The target was diphosphoinositol polyphosphate phosphohydrolase 1 from Nosema: MSKTTKAGTIPVYGKDVILVQSIRHPGRLVLPKGKIKKGENPLDAAKRETLEETGAIGTIDPTVVFYNDSTVYYLMRVDKLLKNYDEKDERHRQQMKFDHVEDSLRVQDKIKRIVRDTKKHLE

The starting antibody Fv, with its heavy (HC) and light (LC) chains each numbered sequentially, was: VH: EVKLEESGGGLVQPGGSMKLSCAASGFSLGVYNVDWVRQSPEKGLEWVAEIFNENNEYAIHYAESVKGRFTVSRDDSKSSVYLQMNSLRAEDTGIYYCSGNEFRYWGQGTLVTVSA VL: QVVLTQSPGIMSASPGEKVTITCSASSSVYDIYWFQQKPGTSPKLWIYSTSKLMSGVPARFRGSGSGTSYSLTISRMEAEDAATYYCQQFDFKTITFGGGTKLEIK

Predicted structure:
């Protein structure tokens, strides 16, 4: 029924997760994601959207995958977090410790669940 | 016990300057973003400024009504946040609160009165 | 920038009465937060994400709404509920509050 039409990542930088302000709902912090372009594979879309929205560059672990609605999310181990990136003036990026993501009032329960399950894969 | 305490308020003439402090105890303020919110009878609560933590490179946002006149800063080694207020106007009169942890922590407020 | 308009500005309710306070946004928003403030004290976050009660908030409180129209409801007024209530929303790089509603006990 539901097909995957969007891709994103859980960008992990040290002990933190990189979140972004939702454009439509600025009171919310969400994982970076966006539409998969025609001819683009989901991993490449996830990397591209993460770079555009957060400035994060890193390596995707393709064995850690989560689905939510029509979006697939991949674990990304962030190597570099750019100061200048495409959407820095459109939505606020927020680096947040895992425990603070769980405690946050701005992060939806479904995103908290994904982040919580991602933590289990980090040794 | 988590506590925030504002200080530095008082009476000041229009055009004057004043520096407010917000000190935290019982938790690491450096982990949180901090907001300044003021309150007056005319406007109720009014957001003033936000300063982000070190992980977010101390990003700062100001309400338009104070931009260019107020400067927020923090010193995490002292678990403190500051609000430097310049070119004060009568409309800046109010109780100034600092707030952290997504508005879950508030201080008691410090009164700033801008009057000739 | 989104403007939040609260109604009424002041109201009174007898113990046991249902109370509804409204918060209207100048353009569509998704999440409204509510704060309770009693005289001489700092504001307290009371309801977050439109409808979720903070810990310790009595179950008689309810938040609801969508788009441009939001409300805080008390199913049965109690004396301890007398306070000023503010709605709040986040915008890009800014935060805005409503003008407040003072709720008094009759």
């Amino acid at each position: 029924m539901s097909k995957t039409t969007k891709a994103g990542t859980i960008p992990v930088y040290g002990k933190d997760v990189i979140l972004v302000q939702s454009i439509r709902h600025p009171g919310r912090l969400v994982l970076p994601k966006g539409k998969i372009k025609k001819g683009e594979n989901p991993l490449d879309a996830a990397k591209r959207e993460t770079l555009e929205e957060t400035g994060a560059i890193g390596t995707i672990d393709p064995t850690v995958v989560f689905y939510n609605d029509s979006t697939v999310y991949y674990l990304m181990r962030v190597d570099k977090l750019l100061k200048n990136y495409d959407e820095k003036d459109e939505r606020h990026r927020q680096q947040m410790k895992f425990d603070h993501v769980e405690d946050s009032l701005r992060v939806q329960d479904k995103i908290k669940r994904i982040v919580r399950d991602t933590k289990k894969h980090l040794e | 016990e988590v506590k925030l305490e504002e200080s530095g308020g008082g009476l000041v003439q229009p055009g004057g300057s004043m520096k407010l402090s917000c000190a935290a105890s019982g938790f690491s303020l450096g982990v949180y973003n901090v907001d300044w919110v003021r309150q007056s009878p005319e406007k109720g609560l009014e957001w003033v400024a936000e300063i982000f933590n070190e992980n977010n490179e101390y990003a700062i946002h100001y309400a338009e009504s104070v931009k260019g006149r107020f400067t927020v800063s923090r010193d995490d080694s002292k678990s403190s946040v500051y609000l430097q207020m310049n070119s004060l106007r009568a409309e800046d009169t109010g109780i100034y609160y600092c707030s952290g942890n997504e508005f879950r922590y508030w201080g008691q407020g410090t009164l700033v009165t801008v009057s000739a | 920038q989104v403007v939040l308009t609260q109604s009424p500005g002041i109201m009174s309710a007898s113990p046991g009465e249902k109370v509804t306070i409204t918060c209207s946004a100048s353009s569509s928003v998704y999440d409204i937060y509510w704060f309770q403030q009693k005289p001489g004290t700092s504001p307290k976050l009371w309801i977050y994400s439109t409808s979720k009660l903070m810990s310790g908030v009595p179950a008689r409180f309810r938040g609801s709404g969508s788009g441009t129209s939001y409300s805080l409801t008390i199913s049965r007024m109690e004396a301890e509920d007398a306070a000023t209530y503010y709605c709040q929303q986040f915008d890009f790089k800014t935060i805005t509050f409503g003008g407040g509603t003072k709720l008094e006990i009759k």

All structures and outcomes described here were computed predictions, not measurements.

## Mutant 1

LC Y30K/F90L/F92L was computed to be unfavorable relative to the starting design, which remained the template, the best design so far. LC K30 kept the tyrosine's contact with target H25 but brought a positive charge close to target R28, a plausible source of repulsion. LC L90 retained the phenylalanine's partners, while LC L92 left target D89, E90 and R91 for Q21, I23 and P26. The effects of the swaps could not be separated.

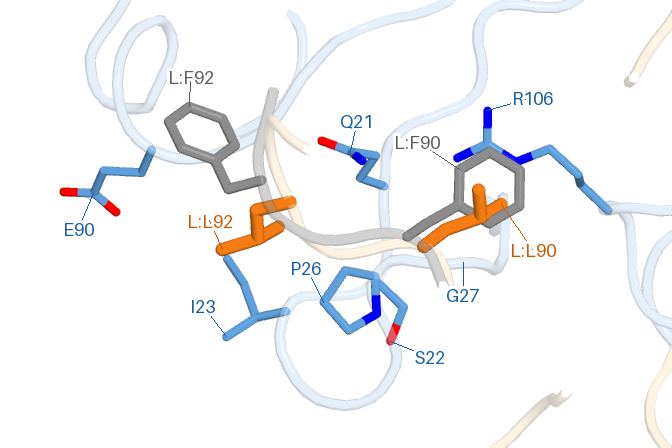
LC F90L/F92L is shown near target Q21, I23, P26, G27 and R106, with old side chains gray, new ones orange and target residues blue. Here and below, any dashes link polar atoms that lie close in one sampled model; the text follows the consensus of the predictions, so the two can differ.

## Mutant 2

Combining HC Y32V with LC Y33R/F92Y was computed to be strongly unfavorable. In the template, HC Y32 had no stable partner, LC Y33 grazed target G27, L105 and R106, and LC F92 lay against target D89, E90 and R91. The mutant could not be placed reliably on the target, so no new contacts were available to explain the decline.

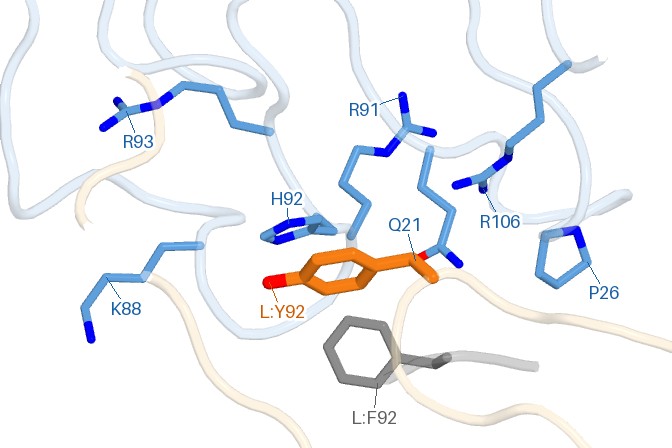
LC F92Y is overlaid on the template's pose near target Q21, P26, R91 and H92.

## Mutant 3

For LC Y30E/Y33S/D91Y, the computed effect was unfavorable. LC E30 gained a hydrogen bond to target H25 and a salt bridge with target R28. However, LC S33 lost the tyrosine's light contacts, LC Y91 lacked the backbone hydrogen bond to target Q21, and HC R104 lost its salt bridge with target D103. These losses may have outweighed the new charge pair.

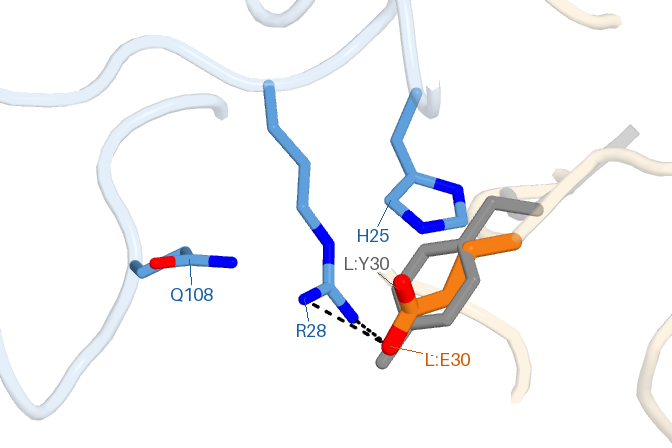
LC Y30E is shown with target H25, R28 and Q108.

## Mutant 4

The single swap HC N55S was computed to be favorable and entered the template. In CDR-H2, the asparagine had formed a hydrogen bond to target D16 and rested against Q95, whereas the shorter serine only brushed them. The contacts did not explain the gain, although a polar contact can cost as much in lost hydration as it returns.

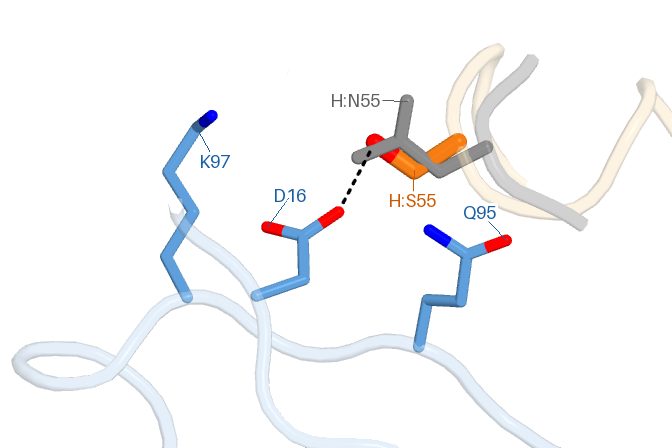
HC N55S is shown with target D16, Q95 and K97.

## Mutant 5

On the new template, HC F52S with LC D31W/F92K was computed to be highly unfavorable. HC S52 lost the aromatic packing against target H92 and Q94. LC W31 reached target R28, R106 and Q108 but gave up the salt bridge with R28, and LC K92 met target P26 instead of D89, E90 and R91. Removing aromatic surfaces and a charge pair together probably cost more than the tryptophan supplied.

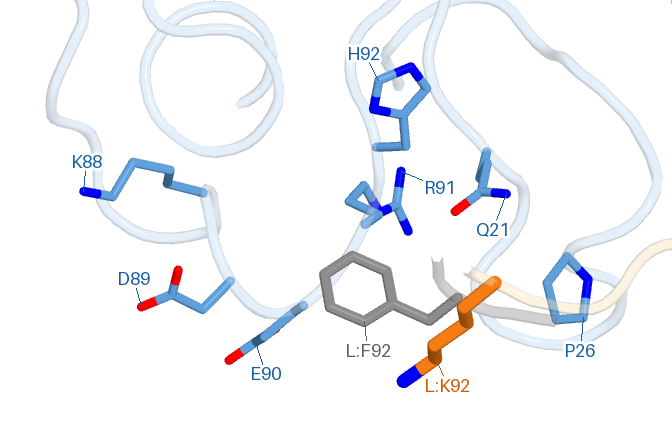
LC F92K is shown near target P26, D89, E90 and R91.

## Mutant 6

LC D31T alone was computed to be strongly unfavorable. This CDR-L1 aspartate had formed a salt bridge with target R28, while threonine found no lasting partner. Neighboring LC Y30 engaged target R28 and left R24, and HC F52 lost target Q94. The missing charge pair probably mattered in this template, though the branched threonine may also have suited the loop poorly.

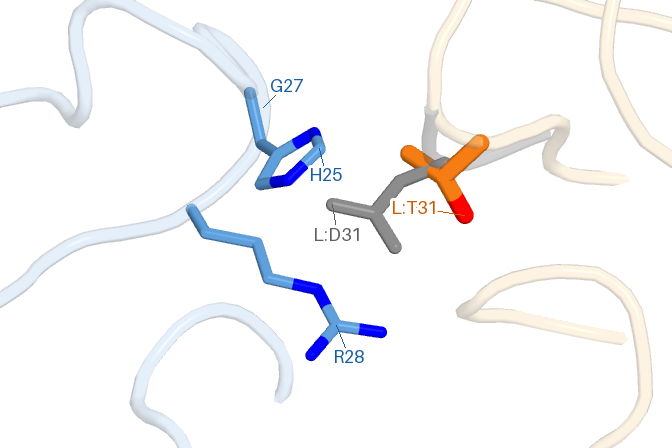
LC D31T is shown with target H25, G27 and R28.

## Mutant 7

HC N101K/E102H with LC F90Y gave a markedly unfavorable computed result, and no dependable complex emerged. In the template, HC E102 of CDR-H3 had formed hydrogen bonds to target S104 and the L105 backbone, HC N101 had skimmed target D103, and LC F90 had contacted target G27 and R106. Loss of the glutamate's bonds was a plausible but unisolated cause.

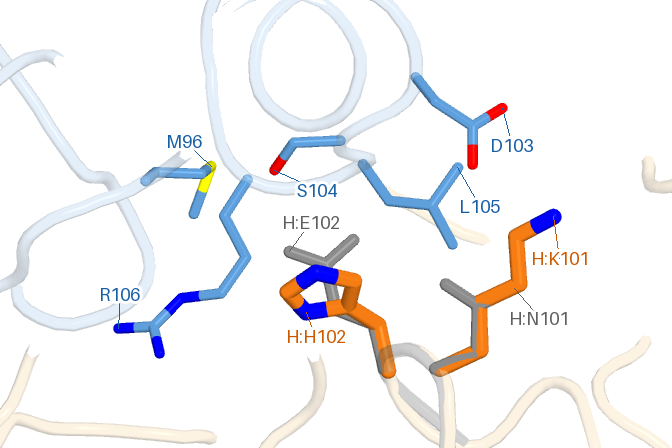
HC N101K/E102H is overlaid on the template's pose beside target D103, S104, L105 and R106.

## Mutant 8

HC V31D/N33T with LC F90Y was computed to be favorable, and all three swaps were carried forward. HC D31 in CDR-H1 preserved the valine's contact with target H100 and added a salt bridge with K97. HC T33 still only grazed target Q94, and LC Y90 kept target G27 and R106. Elsewhere, HC Y32 gained target H100, while HC R104 lost its salt bridge with target D103. The new charge pair offered the simplest explanation, but HC V31D was not tested alone.

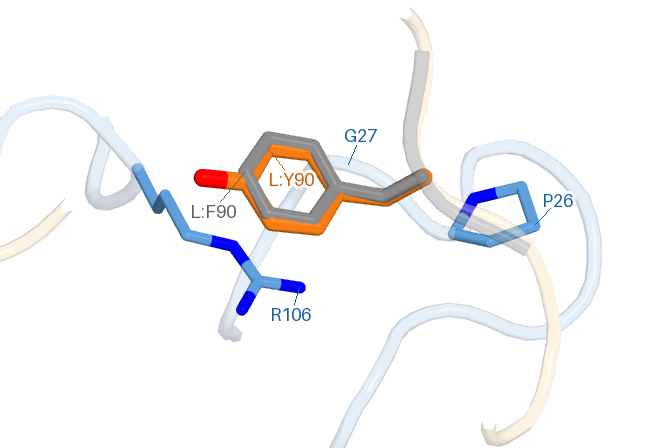
LC F90Y is shown with target P26, G27 and R106.

## Mutant 9

LC D31E was computed to be neutral, and the template kept its aspartate. Glutamate maintained the salt bridge with target R28, suggesting that the site could accommodate a longer side chain of the same charge.

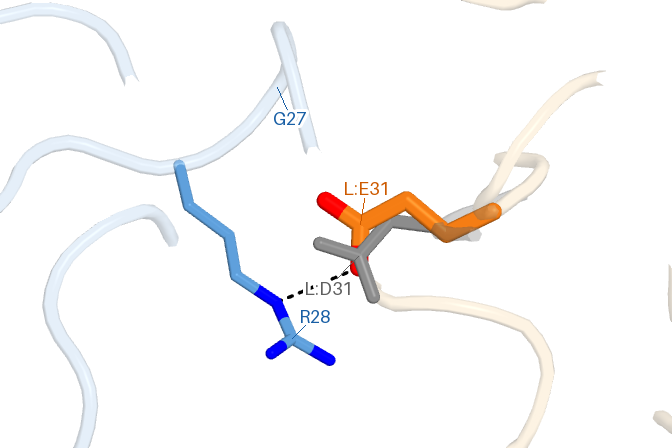
LC D31E is shown with target G27 and R28.

## Mutant 10

The computed effect of HC T33W/N56L with LC Y90H was strongly unfavorable. HC N56 had lain against target Q94 and Q95 and formed a hydrogen bond to the Q95 backbone, which a leucine side chain cannot do. HC W33 added bulk where threonine had just reached target Q94, and LC H90 replaced the ring facing target G27 and R106. Without a trustworthy model of the complex, both crowding and lost bonding remained conjecture.

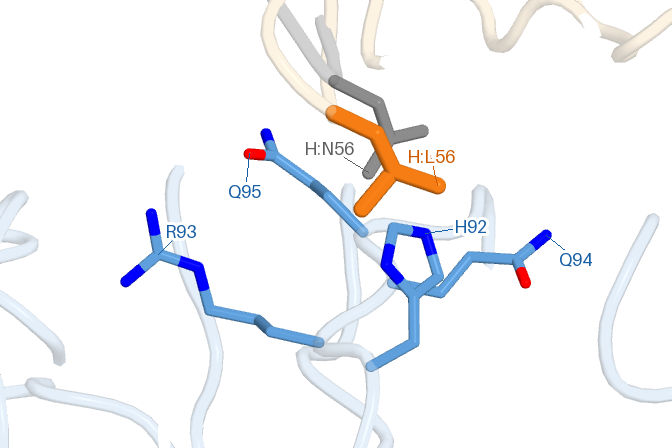
HC N56L is overlaid on the template's pose near target H92, R93, Q94 and Q95.

## Mutant 11

HC E102H with LC Y30T/Y90F was computed to be highly unfavorable. HC H102 still touched target R106 but lost the hydrogen bonds to S104 and the L105 backbone. LC T30 kept target H25 and added R28, and LC F90 held the same partners as tyrosine. The histidine was therefore the likeliest cause, although contacts also shifted elsewhere, including the loss of HC N56 packing against target Q95.

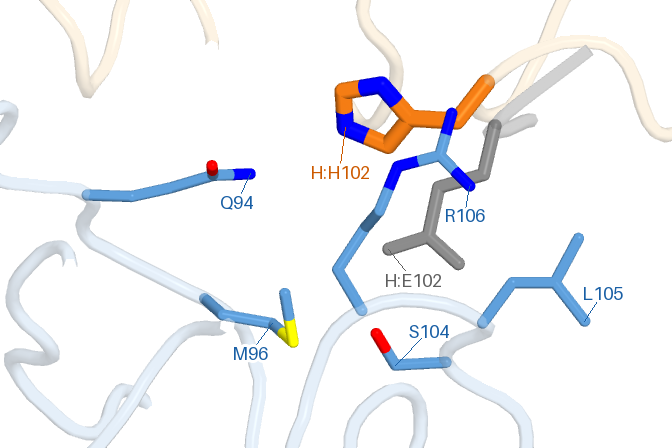
HC E102H is shown with target S104, L105 and R106.

## Mutant 12

Together, HC S28P and LC Y30S/D91N were computed to be favorable, and this mutant became the template. LC S30 stayed against target H25 and added a hydrogen bond to the G27 backbone. LC N91 kept the backbone hydrogen bond to target Q21 and gained P26, while HC P28, like the serine before it, made no persistent contact.

Nearby, LC K52 formed a salt bridge with target D109, and LC Y90 traded packing against target G27 for a hydrogen bond to R106. Some HC contacts with target H92 and Q94 were lost. The benefit may have come from a general resettling of the interface, and no single swap could be credited.

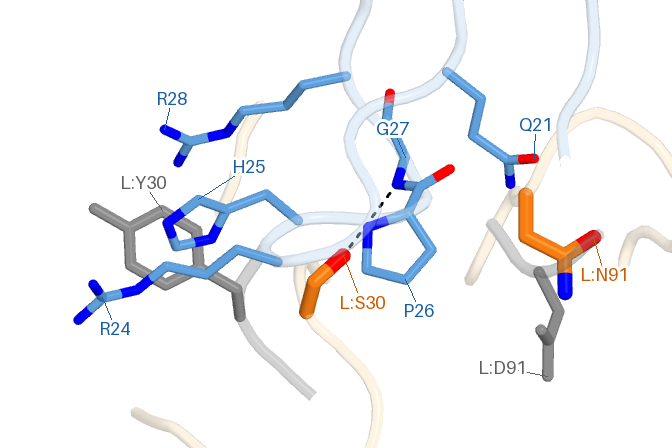
LC Y30S/D91N is shown with target Q21, H25, P26 and G27.

## Mutant 13

LC Y33K was computed to be unfavorable. The tyrosine had made only glancing contact with target G27, L105 and R106, and lysine made none that lasted. The surroundings also changed: LC S30 and LC S49 lost hydrogen bonds to the target backbone, and LC K52 lost its salt bridge with target D109. The ring may thus have supported its neighbors, consistent with the decline of the mutants carrying arginine or serine here.

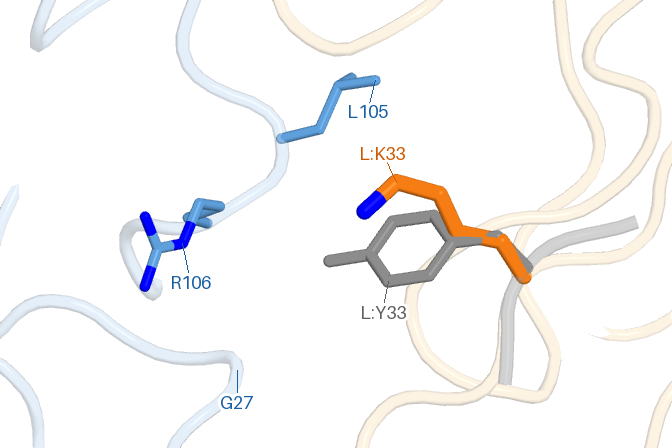
LC Y33K is shown with target G27, L105 and R106.

## Mutant 14

HC D31E with LC D31N/M54L was computed to be neutral and was not retained. HC E31 exchanged the salt bridge with target K97 for a hydrogen bond to H100. LC N31 lost the salt bridge with target R28, and LC L54 lost the methionine's contact with target L105. A restored salt bridge between HC R104 and target D103 may have compensated. In this setting, at least, a charge at LC position 31 was dispensable, perhaps because asparagine preserved the shape of aspartate.

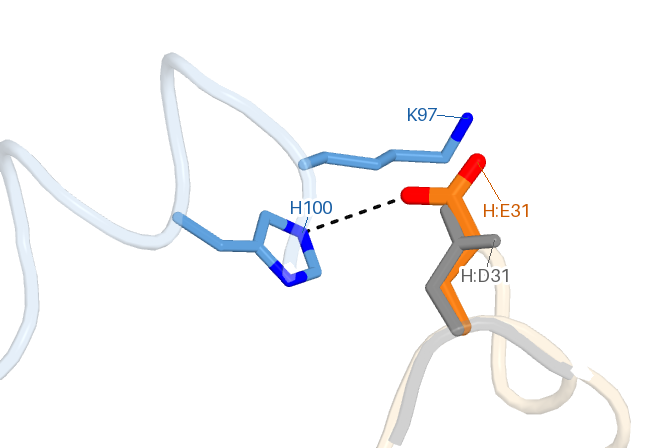
HC D31E is shown with target K97 and H100.

## Mutant 15

Tested alone, LC F92L made little computed difference, leaving the template unchanged. The CDR-L3 phenylalanine by now lay among target Q21, G27, R28, L29, H92 and R106. Leucine instead contacted target Q21, I23 and P26, with a backbone hydrogen bond to Q21. This alternative packing appeared comparable, hinting that the other swaps had driven the decline of mutant 1, albeit on a different template.

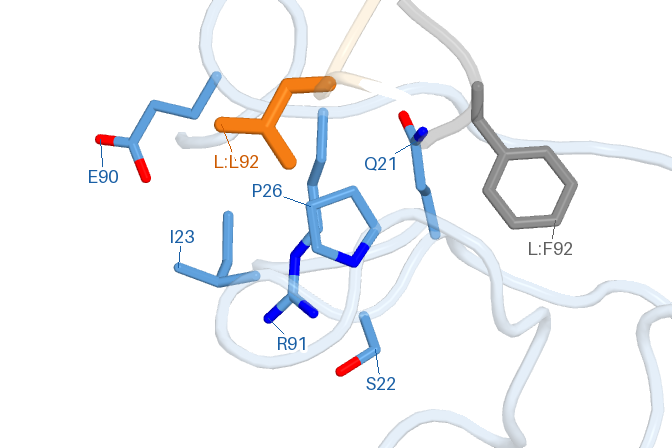
LC F92L is shown near target Q21, I23 and P26, with the old binder overlaid on the new pose.

## Mutant 16

LC Y90H was computed to be neutral, so tyrosine stayed. Histidine still lay against target R106 but lost the hydrogen bond, which LC Y33 supplied instead. HC D31 also lost its salt bridge with target K97. The tolerance of histidine suggested that the HC swaps had been the main burden in mutant 10.

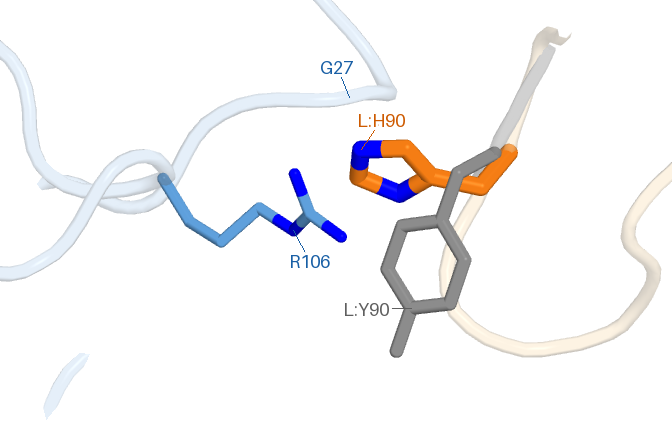
LC Y90H is shown with target G27 and R106.

## The resulting design

The best design was mutant 12, which carried HC S28P/V31D/N33T/N55S and LC Y30S/F90Y/D91N and was computed to be far more favorable than the start. Its sequence was: VH: EVKLEESGGGLVQPGGSMKLSCAASGFPLGDYTVDWVRQSPEKGLEWVAEIFNESNEYAIHYAESVKGRFTVSRDDSKSSVYLQMNSLRAEDTGIYYCSGNEFRYWGQGTLVTVSA VL: QVVLTQSPGIMSASPGEKVTITCSASSSVSDIYWFQQKPGTSPKLWIYSTSKLMSGVPARFRGSGSGTSYSLTISRMEAEDAATYYCQQYNFKTITFGGGTKLEIK

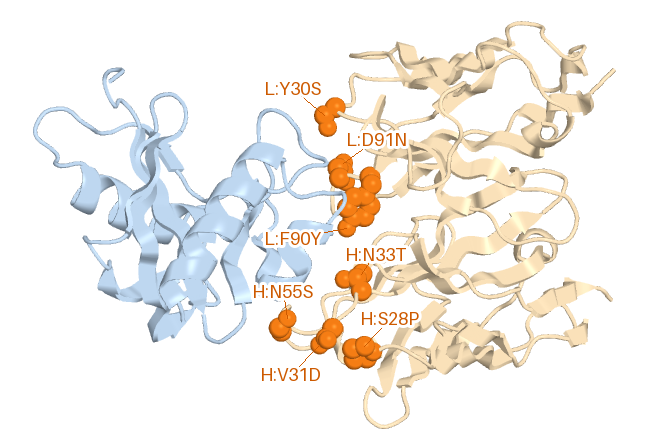
The whole final complex is shown with the target pale blue, the binder pale orange and the side chains that differ from the start as orange spheres.

The predictions favored a binder that met this target's basic residues and exposed backbone with acidic and polar side chains. Glutamate at HC 102 engaged the target loop from S104 to R106, aspartate or glutamate at LC 31 paired with target R28, and an acidic residue at HC 31 faced target K97 and H100. HC N56 and LC S30 supplied hydrogen bonds to the target backbone, and serine was preferred to asparagine at HC 55.

Around these polar contacts, the favored designs kept HC F52 against target H92, LC Y48 against target L105, and tyrosine at LC 33. Tyrosine or histidine suited LC 90 beside target R106, and phenylalanine or leucine suited LC 92. The predictions argued most directly against threonine at LC 31 and lysine at LC 33. With less certainty, because the swaps came in groups, they also disfavored histidine at HC 102 and a positive charge at LC 30 next to target R28.